Engineer: The target is damage-inducible protein CinA from Phycisphaerae bacterium, possibly one domain of it, and the binder is a nanobody. Residues are numbered sequentially along each chain as shown.

Target sequence: MTTNAELIGQLLCDSGLCLSTAESCTGGLIASKFTAISGASVWYTGGWVTYSNTMKTSHLLVPELLLDTYGAVSSQVAQAMCEGARKQSGTSVSLCTTGIAGPTGGTDAKPVGTVYVGCAIEEDVDVRHFLFSGTRSRIQNMAVEATLQLLIEKLT

Starting nanobody, the first parent sequence: QVQLVESGGGLVQAGGSLRLSCVVSGSISSYNVMGWYRQAPGKQRELVAAIWNESTTIYVDSVKGRFTISKDNAKKTVYLQMNSLKPEDTADYFCNLEELGRKRTKVWGQGTQVTVSS

Co-folded model of the target and the binder:
């Protein structure tokens, strides 16, 4: 059976598109899924792990006002991360994650498991909000899979 | 060296309209965000609206539906159209530009006063 990452690679090759990633809470796990595939350099350019706000502003062009107003875990910052990743890498497609994997860091408004997942194809940016449950590792893995599934949805 | 000059403030009766302008002089990066902030007497400066990526906009809840931010790249100008003004909108209004990326320059204008009488 073809994995979701392998399907993405095939779809991108068929379309002549290149992909970049901007990860926060997933810590590079999305990039790892792609780089595990032989030949991925044809369609996967690379990515960032922007774990701090400074990394988001400096490397992904995320406006500081968004971080100040909405926090890093927000649809507005996820959208800006996707847009920044595309521009800074020169790719047509980008994926991003920002969220709270836990076990600490949640609030009433944004509990542990709150994750925003973003997918940009050219000018079209789609951000989805999830509330996952489980351990830190389970939340991270569910965020990875949701991100891959969103891209497959947008490419098909 | 980027400079911002605001204009369009003044005295207006409640329910009225004003259009603020902010003209950018100097050389600016194509990657920037421009915003309007306001500060009422005795209060902290607060975001009103911002625009980046040509057309991506945000507004604070208190002005949604009444205020519109827009830009004219040819004139290097950002606008704030303020309709249905309320006495609570009385403040000094400041234009802000944030250049994005590693060399993150922030520039403020001198402000323009808006007074909304009841």
């Amino acid at each position: 059976m073809t994995t979701n990452a392998e399907l993405i690679g095939q779809l991108l090759c068929d379309s002549g598109l290149c992909l970049s990633t901007a990860e926060s809470c997933t810590g590079g796990l999305i990039a790892s899924k792609f780089t595990a595939i032989s030949g991925a350099s044809v369609w996967y350019t690379g990515g960032w792990v922007t774990y701090s706000n400074t990394m988001k502003t400096s490397h992904l062009l995320v406006p500081e006002l968004l971080l100040d107003t909405y926090g890093a875990v927000s649809s507005q910052v996820a959208q800006a991360m996707c847009e920044g990743a595309r521009k800074q890498s020169g790719t047509s497609v980008s994926l991003c994650t920002t969220g709270i994997a836990g076990p600490t860091g949640g609030t009433d408004a944004k509990p542990v498991g709150t994750v925003y997942v973003g997918c940009a194809i050219e000018e079209d940016v789609d951000v989805r909000h999830f509330l996952f449950s489980g351990t830190r590792s389970r939340i991270q893995n569910m965020a990875v899979e949701a991100t891959l599934q969103l891209l497959i949805e947008k490419l098909t | 060296q980027v400079q911002l000059v605001e204009s369009g403030g003044g005295l207006v009766q409640a329910g009225g309209s004003l259009r603020l302008s902010c003209v950018v002089s100097g050389s600016i990066s194509s990657y920037n965000v421009m915003g309007w902030y306001r500060q009422a007497p005795g209060k902290q400066r607060e975001l009103v609206a911002a625009i980046w990526n040509e057309s991506t906009t945000i507004y604070v809840d208190s002005v949604k539906g009444r205020f519109t931010i827009s830009k004219d790249n040819a004139k290097k100008t950002v606008y704030l159209q303020m309709n249905s003004l309320k006495p609570e909108d009385t403040a000094d209004y400041f234009c802000n530009l944030e250049e994005l990326g590693r060399k993150r320059t922030k520039v403020w204008g001198q402000g323009t006063q808006v007074t909304v009488s009841s």

Analyst: Every structure and every binding result discussed here is computed by a model; nothing has been measured.

Engineer: The first candidate carries Y59F, in CDR2. What does removing that hydroxyl do?

Analyst: No real change in binding is predicted, and the parent sequence stays as it is. Tyr59 only grazes the target's Tyr70, and Phe59 has no lasting contact with the target. With so little interaction to begin with, losing one polar group probably costs little.

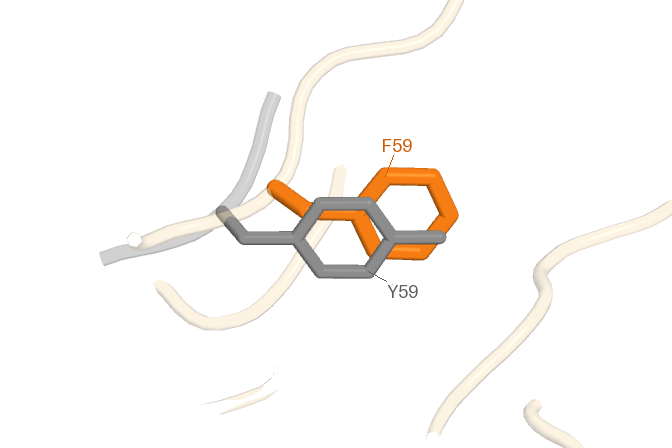
Close-up of Y59F, with the old side chain in gray and the new one in orange; target residues are blue in these views, but none is close enough to be drawn here. The close-ups each come from a single predicted structure, whose polar contacts are dashed; some don't hold up in repeat predictions, and the text doesn't count them.

Engineer: Next come Y31V in CDR1 and G101L in CDR3, together. How does the pair fare?

Analyst: It brings a predicted loss, so neither substitution is kept. Tyr31 rests against the target's Leu61 and Lys87, whereas Val31 only brushes Leu61. On the other loop, Gly101 has just glancing contacts with Thr57, Ser58 and Leu61, and Leu101 packs firmly on Leu61. The binder's Leu47 also gains contact with Leu65. More greasy contact does not rescue the pair. Perhaps leucine is too bulky for a spot that holds a glycine, but the two changes can't be separated here.

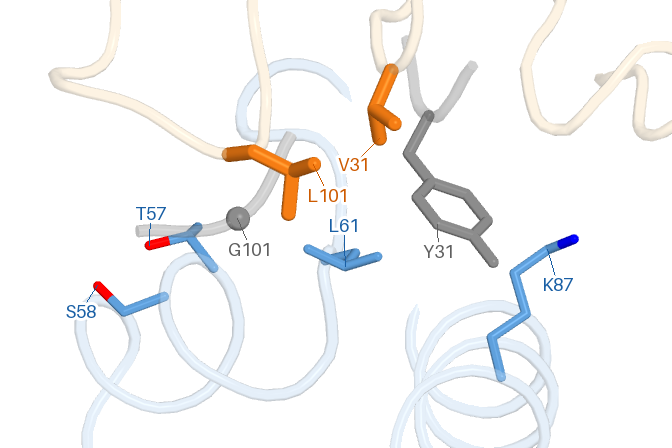
Close-up of G101L and Y31V, with target residues Thr57, Ser58, Leu61 and Lys87.

Engineer: The third candidate combines A50V in CDR2 with R104A in CDR3. What is the result?

Analyst: A large predicted loss; the parent sequence is unchanged. In the parent, Ala50 sits against the target's Leu65, while Arg104 hydrogen-bonds to Thr57 and packs against it. For the candidate, the model settles on no trustworthy binding arrangement, so there are no new contacts to interpret. Valine's extra bulk at 50 may be hard to fit, but the pairing leaves that unproven.

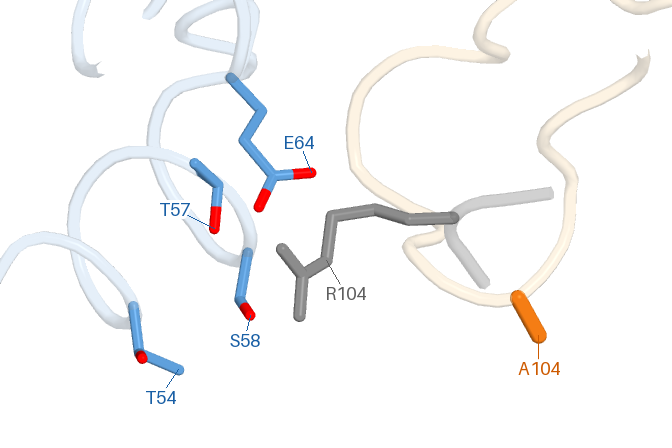
Close-up of R104A, the variant laid onto the earlier design's pose, with target residues Thr54, Thr57, Ser58 and Glu64.

Engineer: What if Arg104 becomes asparagine instead, as R104N alone?

Analyst: That is a predicted gain, and R104N joins the parent sequence. Arg104's contacts with Thr57 disappear, but the backbone of Asn104 now hydrogen-bonds to the target's Glu64. Nearby, Lys103 picks up a hydrogen bond and packing with Thr54, and Glu98 shifts its packing from Pro63 to Leu65. There is a price: Lys106 gives up its salt bridge with Glu64. A shorter, uncharged side chain may let this loop settle closer to the target. The alanine candidate doesn't test that idea cleanly, since it also carried A50V.

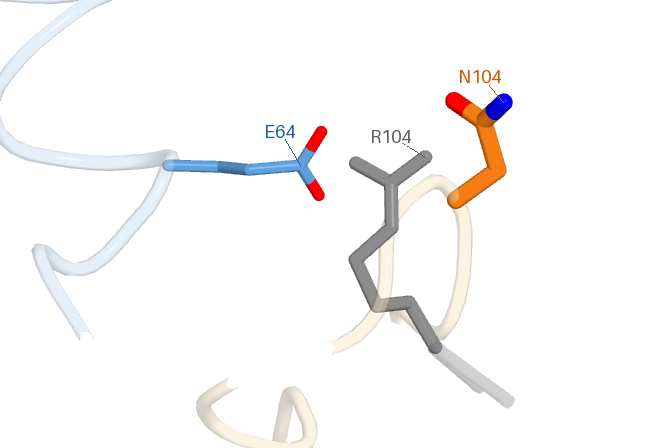
Close-up of R104N, the old binder laid onto the new pose, with target residue Glu64.

Engineer: Now L100F, also in CDR3. Does an aromatic ring suit that position?

Analyst: Not according to the model: binding is predicted to fall sharply, and Leu100 stays. Leu100 packs on the target's Leu61 and Pro63. With phenylalanine there, no binding arrangement emerges with confidence, so its contacts can't be compared. Both side chains are hydrophobic, which makes the ring's larger size the likelier problem.

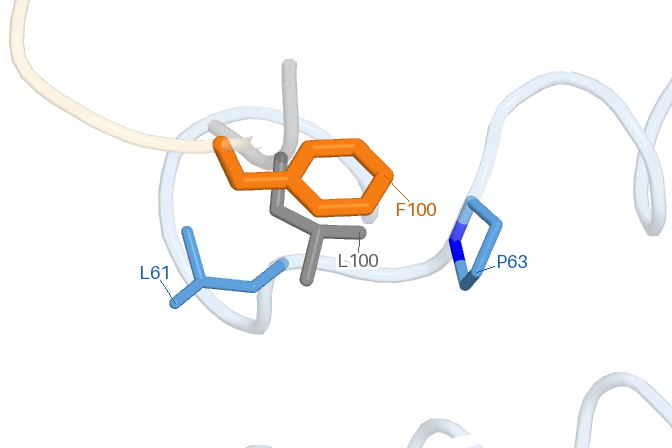
Close-up of L100F, with target residues Leu61 and Pro63.

Engineer: In CDR2, W52Y trades one aromatic residue for a smaller one. What happens?

Analyst: The substitution is predicted to boost binding, and it is carried forward alongside R104N. Trp52 packs on the target's Pro63 and Leu66. Tyr52 keeps both contacts and adds a hydrogen bond to Glu83. Elsewhere, Glu98 loses its packing on Leu65 and Lys103 its packing on Glu64. Tyrosine probably suits this place because it offers an aromatic face to the hydrophobic residues and a polar hydroxyl to the acidic one.

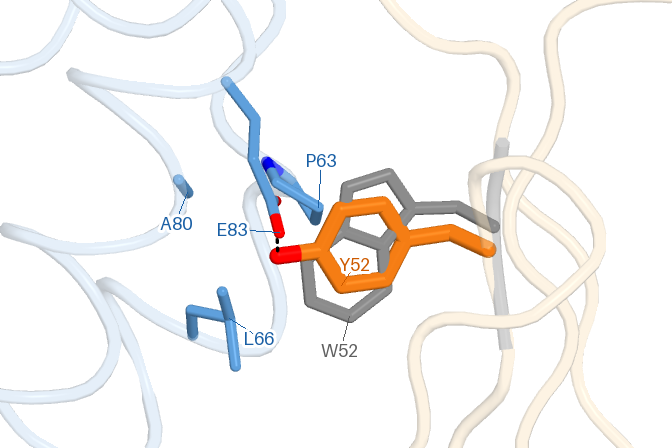
Close-up of W52Y, with target residues Pro63, Leu66, Ala80 and Glu83.

Engineer: The next candidate joins Y31N in CDR1 with T56R in CDR2. Does it move the prediction?

Analyst: Hardly at all; the two designs come out about level, and the parent sequence is retained. Tyr31 packs on the target's Lys87, and Asn31 hydrogen-bonds to it instead. Thr56 hydrogen-bonds to Glu83, while Arg56 forms a salt bridge with that residue and also packs on it and on Gln79. Opposite charges make the salt bridge reasonable, but it replaces an existing polar contact, which may be why nothing is gained overall.

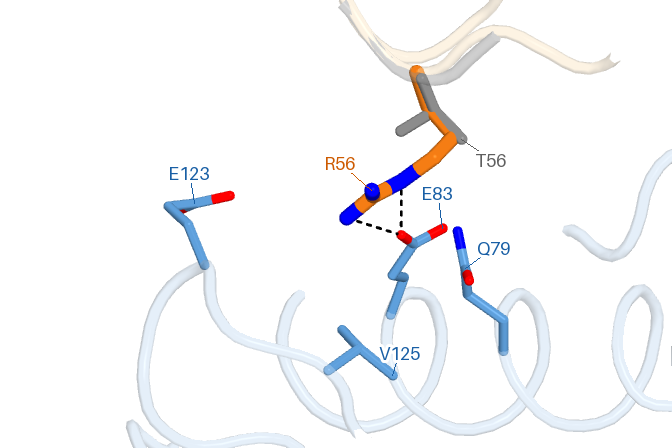
Close-up of T56R, with target residues Gln79, Glu83, Glu123 and Val125.

Engineer: G101S puts a very small side chain on the CDR3 glycine. Is that tolerated?

Analyst: Not well: it gives a predicted loss, and Gly101 remains. Ser101 has the same glancing contacts as the glycine, with Thr57, Ser58 and Leu61. The differences lie elsewhere. Tyr31 gains packing on Leu61 and Lys106 regains a salt bridge with Glu64, but Val33 loses Leu65, Leu47 loses Thr69 and Ile58 loses Leu66. Even a small added side chain may shift the loop enough to loosen that packing.

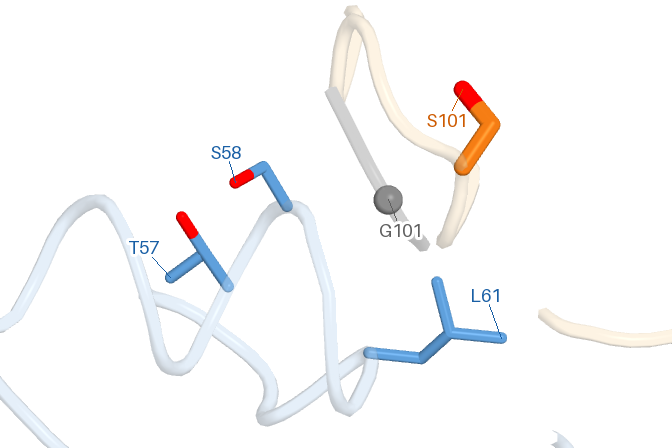
Close-up of G101S, with target residues Thr57, Ser58 and Leu61.

Engineer: Then V33I in CDR1 comes with N53S in CDR2. What does the model say?

Analyst: Binding is predicted to drop by a large margin, so both original residues stay. Val33 packs on the target's Pro63 and Leu65, and Asn53 lightly touches Glu83. The candidate yields no dependable pose, which means its contacts can't explain the drop. Isoleucine is larger than valine and serine shorter than asparagine; either change could matter, and this pair can't say which.

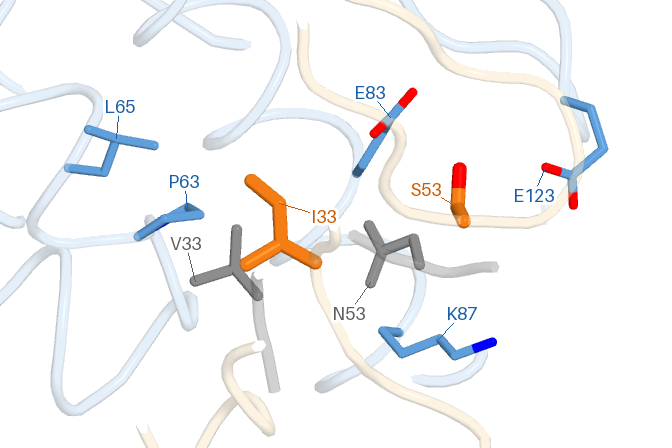
Close-up of V33I and N53S, with target residues Pro63, Leu65, Glu83, Lys87 and Glu123.

Engineer: T56R returns, this time with E99I in CDR3. Any difference?

Analyst: Again, the prediction is essentially flat, and the parent sequence stands. Arg56 replaces threonine's hydrogen bond to Glu83 with a salt bridge and packs on Gln79. Residue 99 has no lasting target contact as either glutamate or isoleucine. Around them, Tyr31 gains Leu61, Ile58 gains Leu65 and Lys106 packs on Glu64, while Val33 and Ala50 both lose Leu65 and Leu47 loses Thr69. These gains and losses may roughly cancel.

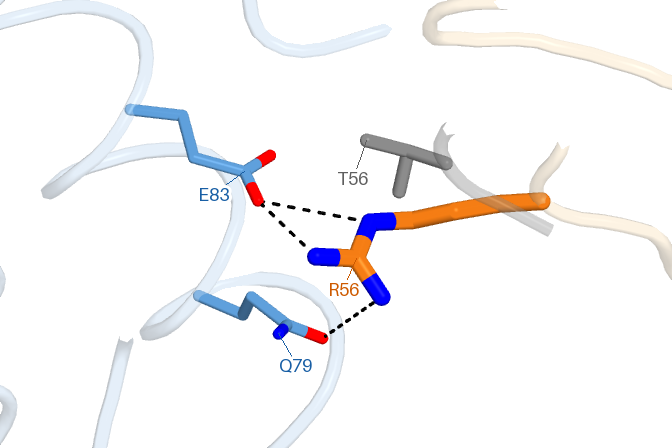
Close-up of T56R, with target residues Gln79 and Glu83.

Engineer: What about V33I together with K103D in CDR3?

Analyst: This is a large predicted loss, and neither substitution is adopted. Ile33 packs on the same Pro63 and Leu65 as valine does. Lys103, however, hydrogen-bonds to and packs on the target's Thr54, and Asp103 has no lasting contact. Ala50 also loses Leu65, and the backbone hydrogen bond from Asn104 to Glu64 is gone. Putting a negative charge in a loop beside acidic Glu64 is probably unfavorable, though V33I may share the blame.

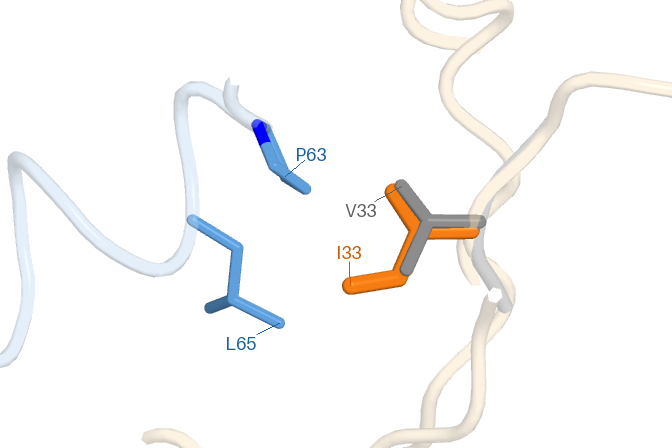
Close-up of V33I, with target residues Pro63 and Leu65.

Engineer: T56R and G101S have each appeared before. What happens when they are combined?

Analyst: The pair is predicted to diminish binding greatly, so the parent sequence holds. Arg56 makes its salt bridge with Glu83, but Tyr52 loses its hydrogen bond to that same residue. Ser101 keeps the glycine's faint contacts, yet Lys103 loses Thr54. New contacts, Ile58 on Leu65, Arg102 with His59 and Lys106 on Glu64, don't make up for this. G101S alone already carries a predicted loss; why the pair fares even worse is not clear from the contacts.

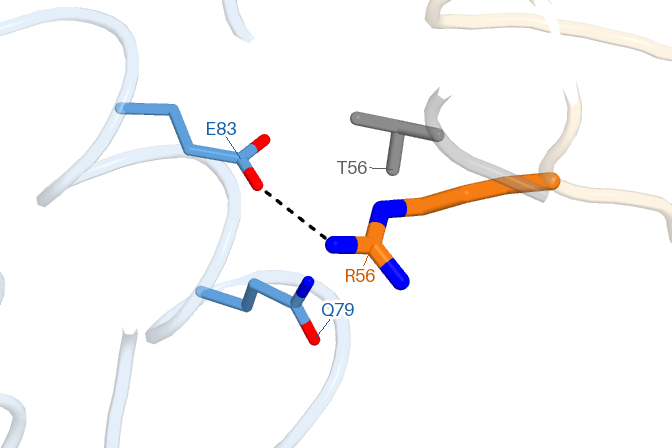
Close-up of T56R, with target residues Gln79 and Glu83.

Engineer: Consider Y52Q in CDR2 with G101P in CDR3. How does that one do?

Analyst: Much worse, by prediction, and both changes are dropped. Tyr52 packs on Pro63 and Leu66 and hydrogen-bonds to Glu83; Gly101 only skims the target. No reliable pose is found for the candidate. Glutamine is polar but lacks the aromatic ring, which may matter against the hydrophobic residues. Proline's rigidity could equally be at fault.

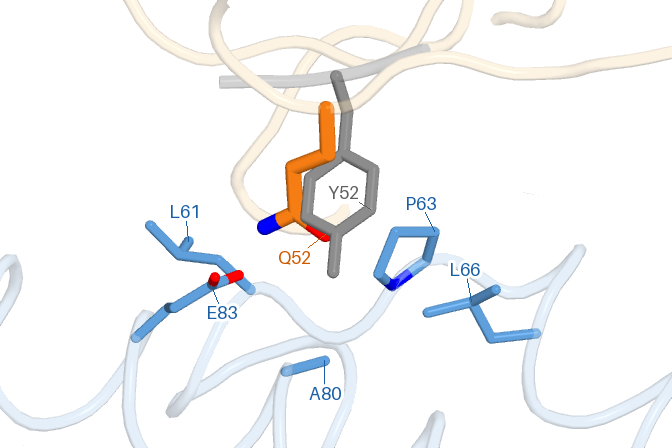
Close-up of Y52Q, with target residues Leu61, Pro63, Leu66, Ala80 and Glu83.

Engineer: V33I has only been seen in company. What does it do alone?

Analyst: Alone, it still brings a large predicted loss, and Val33 stays. Ile33 keeps the packing on Pro63 and Leu65, and Tyr31 gains Leu61. But Ala50 loses Leu65, and Glu98 loses both its packing on Glu64 and its side-chain hydrogen bond to that residue's backbone. The likely issue is size: one extra carbon may crowd its neighbors even though its own contacts look intact.

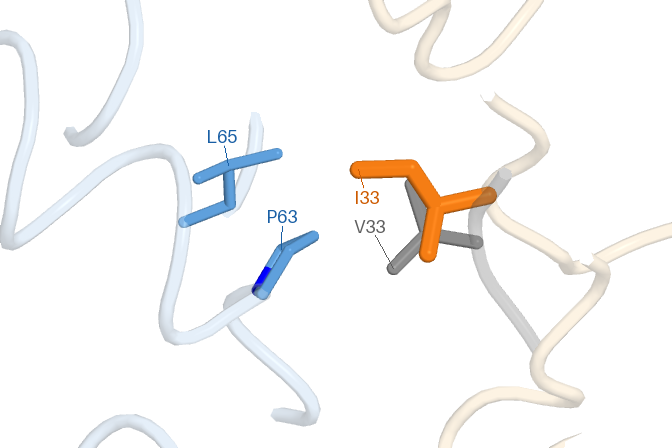
Close-up of V33I, with target residues Pro63 and Leu65.

Engineer: Back in CDR1, Y31N is paired with N32Y. What is the effect?

Analyst: A predicted gain: both substitutions enter the parent sequence, joining R104N and W52Y. The contacts explain little of it. Tyr31 packs on Lys87, which Asn31 only grazes, and residue 32 has no lasting target contact before or after. The one new interaction is Glu98 packing on Leu65. Credit belongs to the pair, as N32Y is never tried alone.

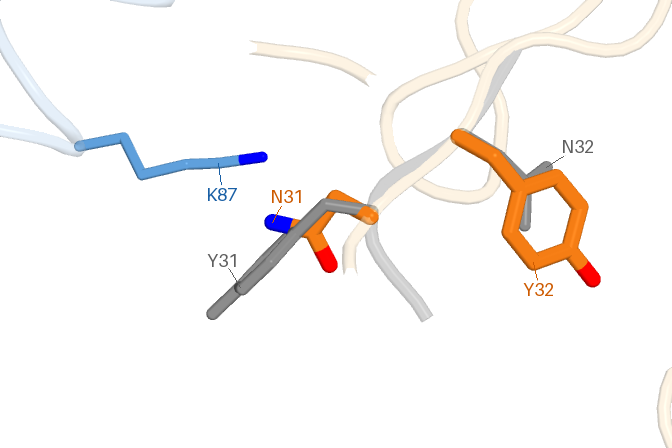
Close-up of Y31N and N32Y, with target residue Lys87.

Engineer: With that new CDR1, does V33I behave differently?

Analyst: It is still a predicted loss, and valine is kept. Ile33 again packs on Pro63 and Leu65. Tyr37 gains contact with Leu65, while Glu98 trades Leu65 for Pro63. That exchange doesn't plainly account for the drop, but an overly large side chain at 33 remains a consistent reading.

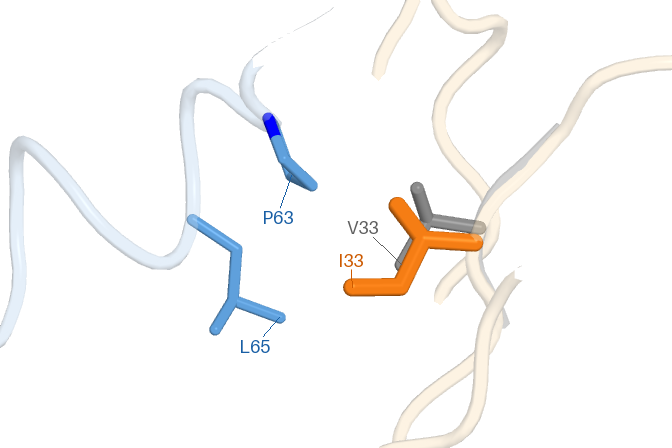
Close-up of V33I on the updated parent sequence, with target residues Pro63 and Leu65.

Engineer: Which design stands as the overall best?

Analyst: The parent sequence carrying Y31N, N32Y, W52Y and R104N. It is predicted to bind far better than the starting nanobody, with a confidently modelled interface.

Final nanobody: QVQLVESGGGLVQAGGSLRLSCVVSGSISSNYVMGWYRQAPGKQRELVAAIYNESTTIYVDSVKGRFTISKDNAKKTVYLQMNSLKPEDTADYFCNLEELGRKNTKVWGQGTQVTVSS

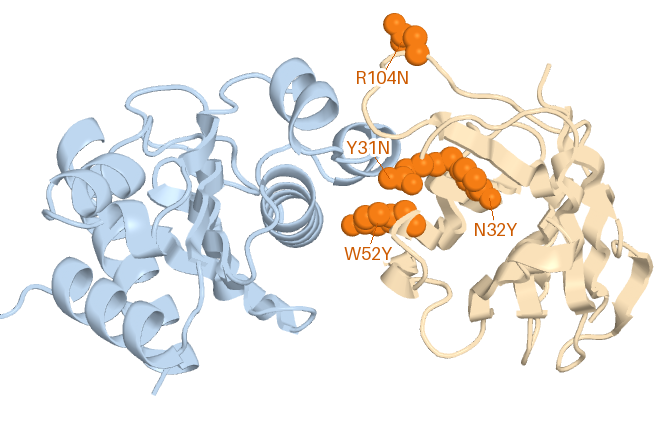
The whole final complex, with the target in pale blue, the binder in pale orange, and the side chains that differ from the start as orange spheres.

Engineer: So what does this target want from a binder?

Analyst: The predictions favor a compact hydrophobic center with polar groups around it. The target offers Leu61, Pro63, Leu65 and Leu66, with acidic Glu64 and Glu83 close by.

At the center, position 33 favors valine: isoleucine loses in every candidate, including twice alone. Position 100 favors leucine, and phenylalanine is to be avoided. Position 50 holds a small alanine; valine fails there, but only alongside R104A. Leu47 and Ile58 also pack in the final model, though neither is tested by substitution.

Position 52 favors tyrosine, which combines aromatic packing with a hydrogen bond to Glu83. Tryptophan is the weaker choice, and glutamine fails in a pair. Asn53 and Thr56 also hydrogen-bond to Glu83. Arginine at 56 is no improvement, despite its salt bridge.

In CDR3, asparagine is favored over arginine at 104, where the backbone reaches Glu64. Lys103 holds Thr54, and aspartate looks unwise there, though it was tried only with the harmful V33I. Gly101 is best left bare: serine alone costs predicted binding, and leucine and proline fail in pairs. Glu98 uses its side chain to hydrogen-bond to the backbone of Glu64 and Leu65, despite the like charge nearby.

Asn31 and Tyr32 are favored as a pair, for reasons the contacts leave open. The broader caution is to avoid adding bulk where the fit is already close: a side chain can keep its own contacts while its neighbors lose theirs.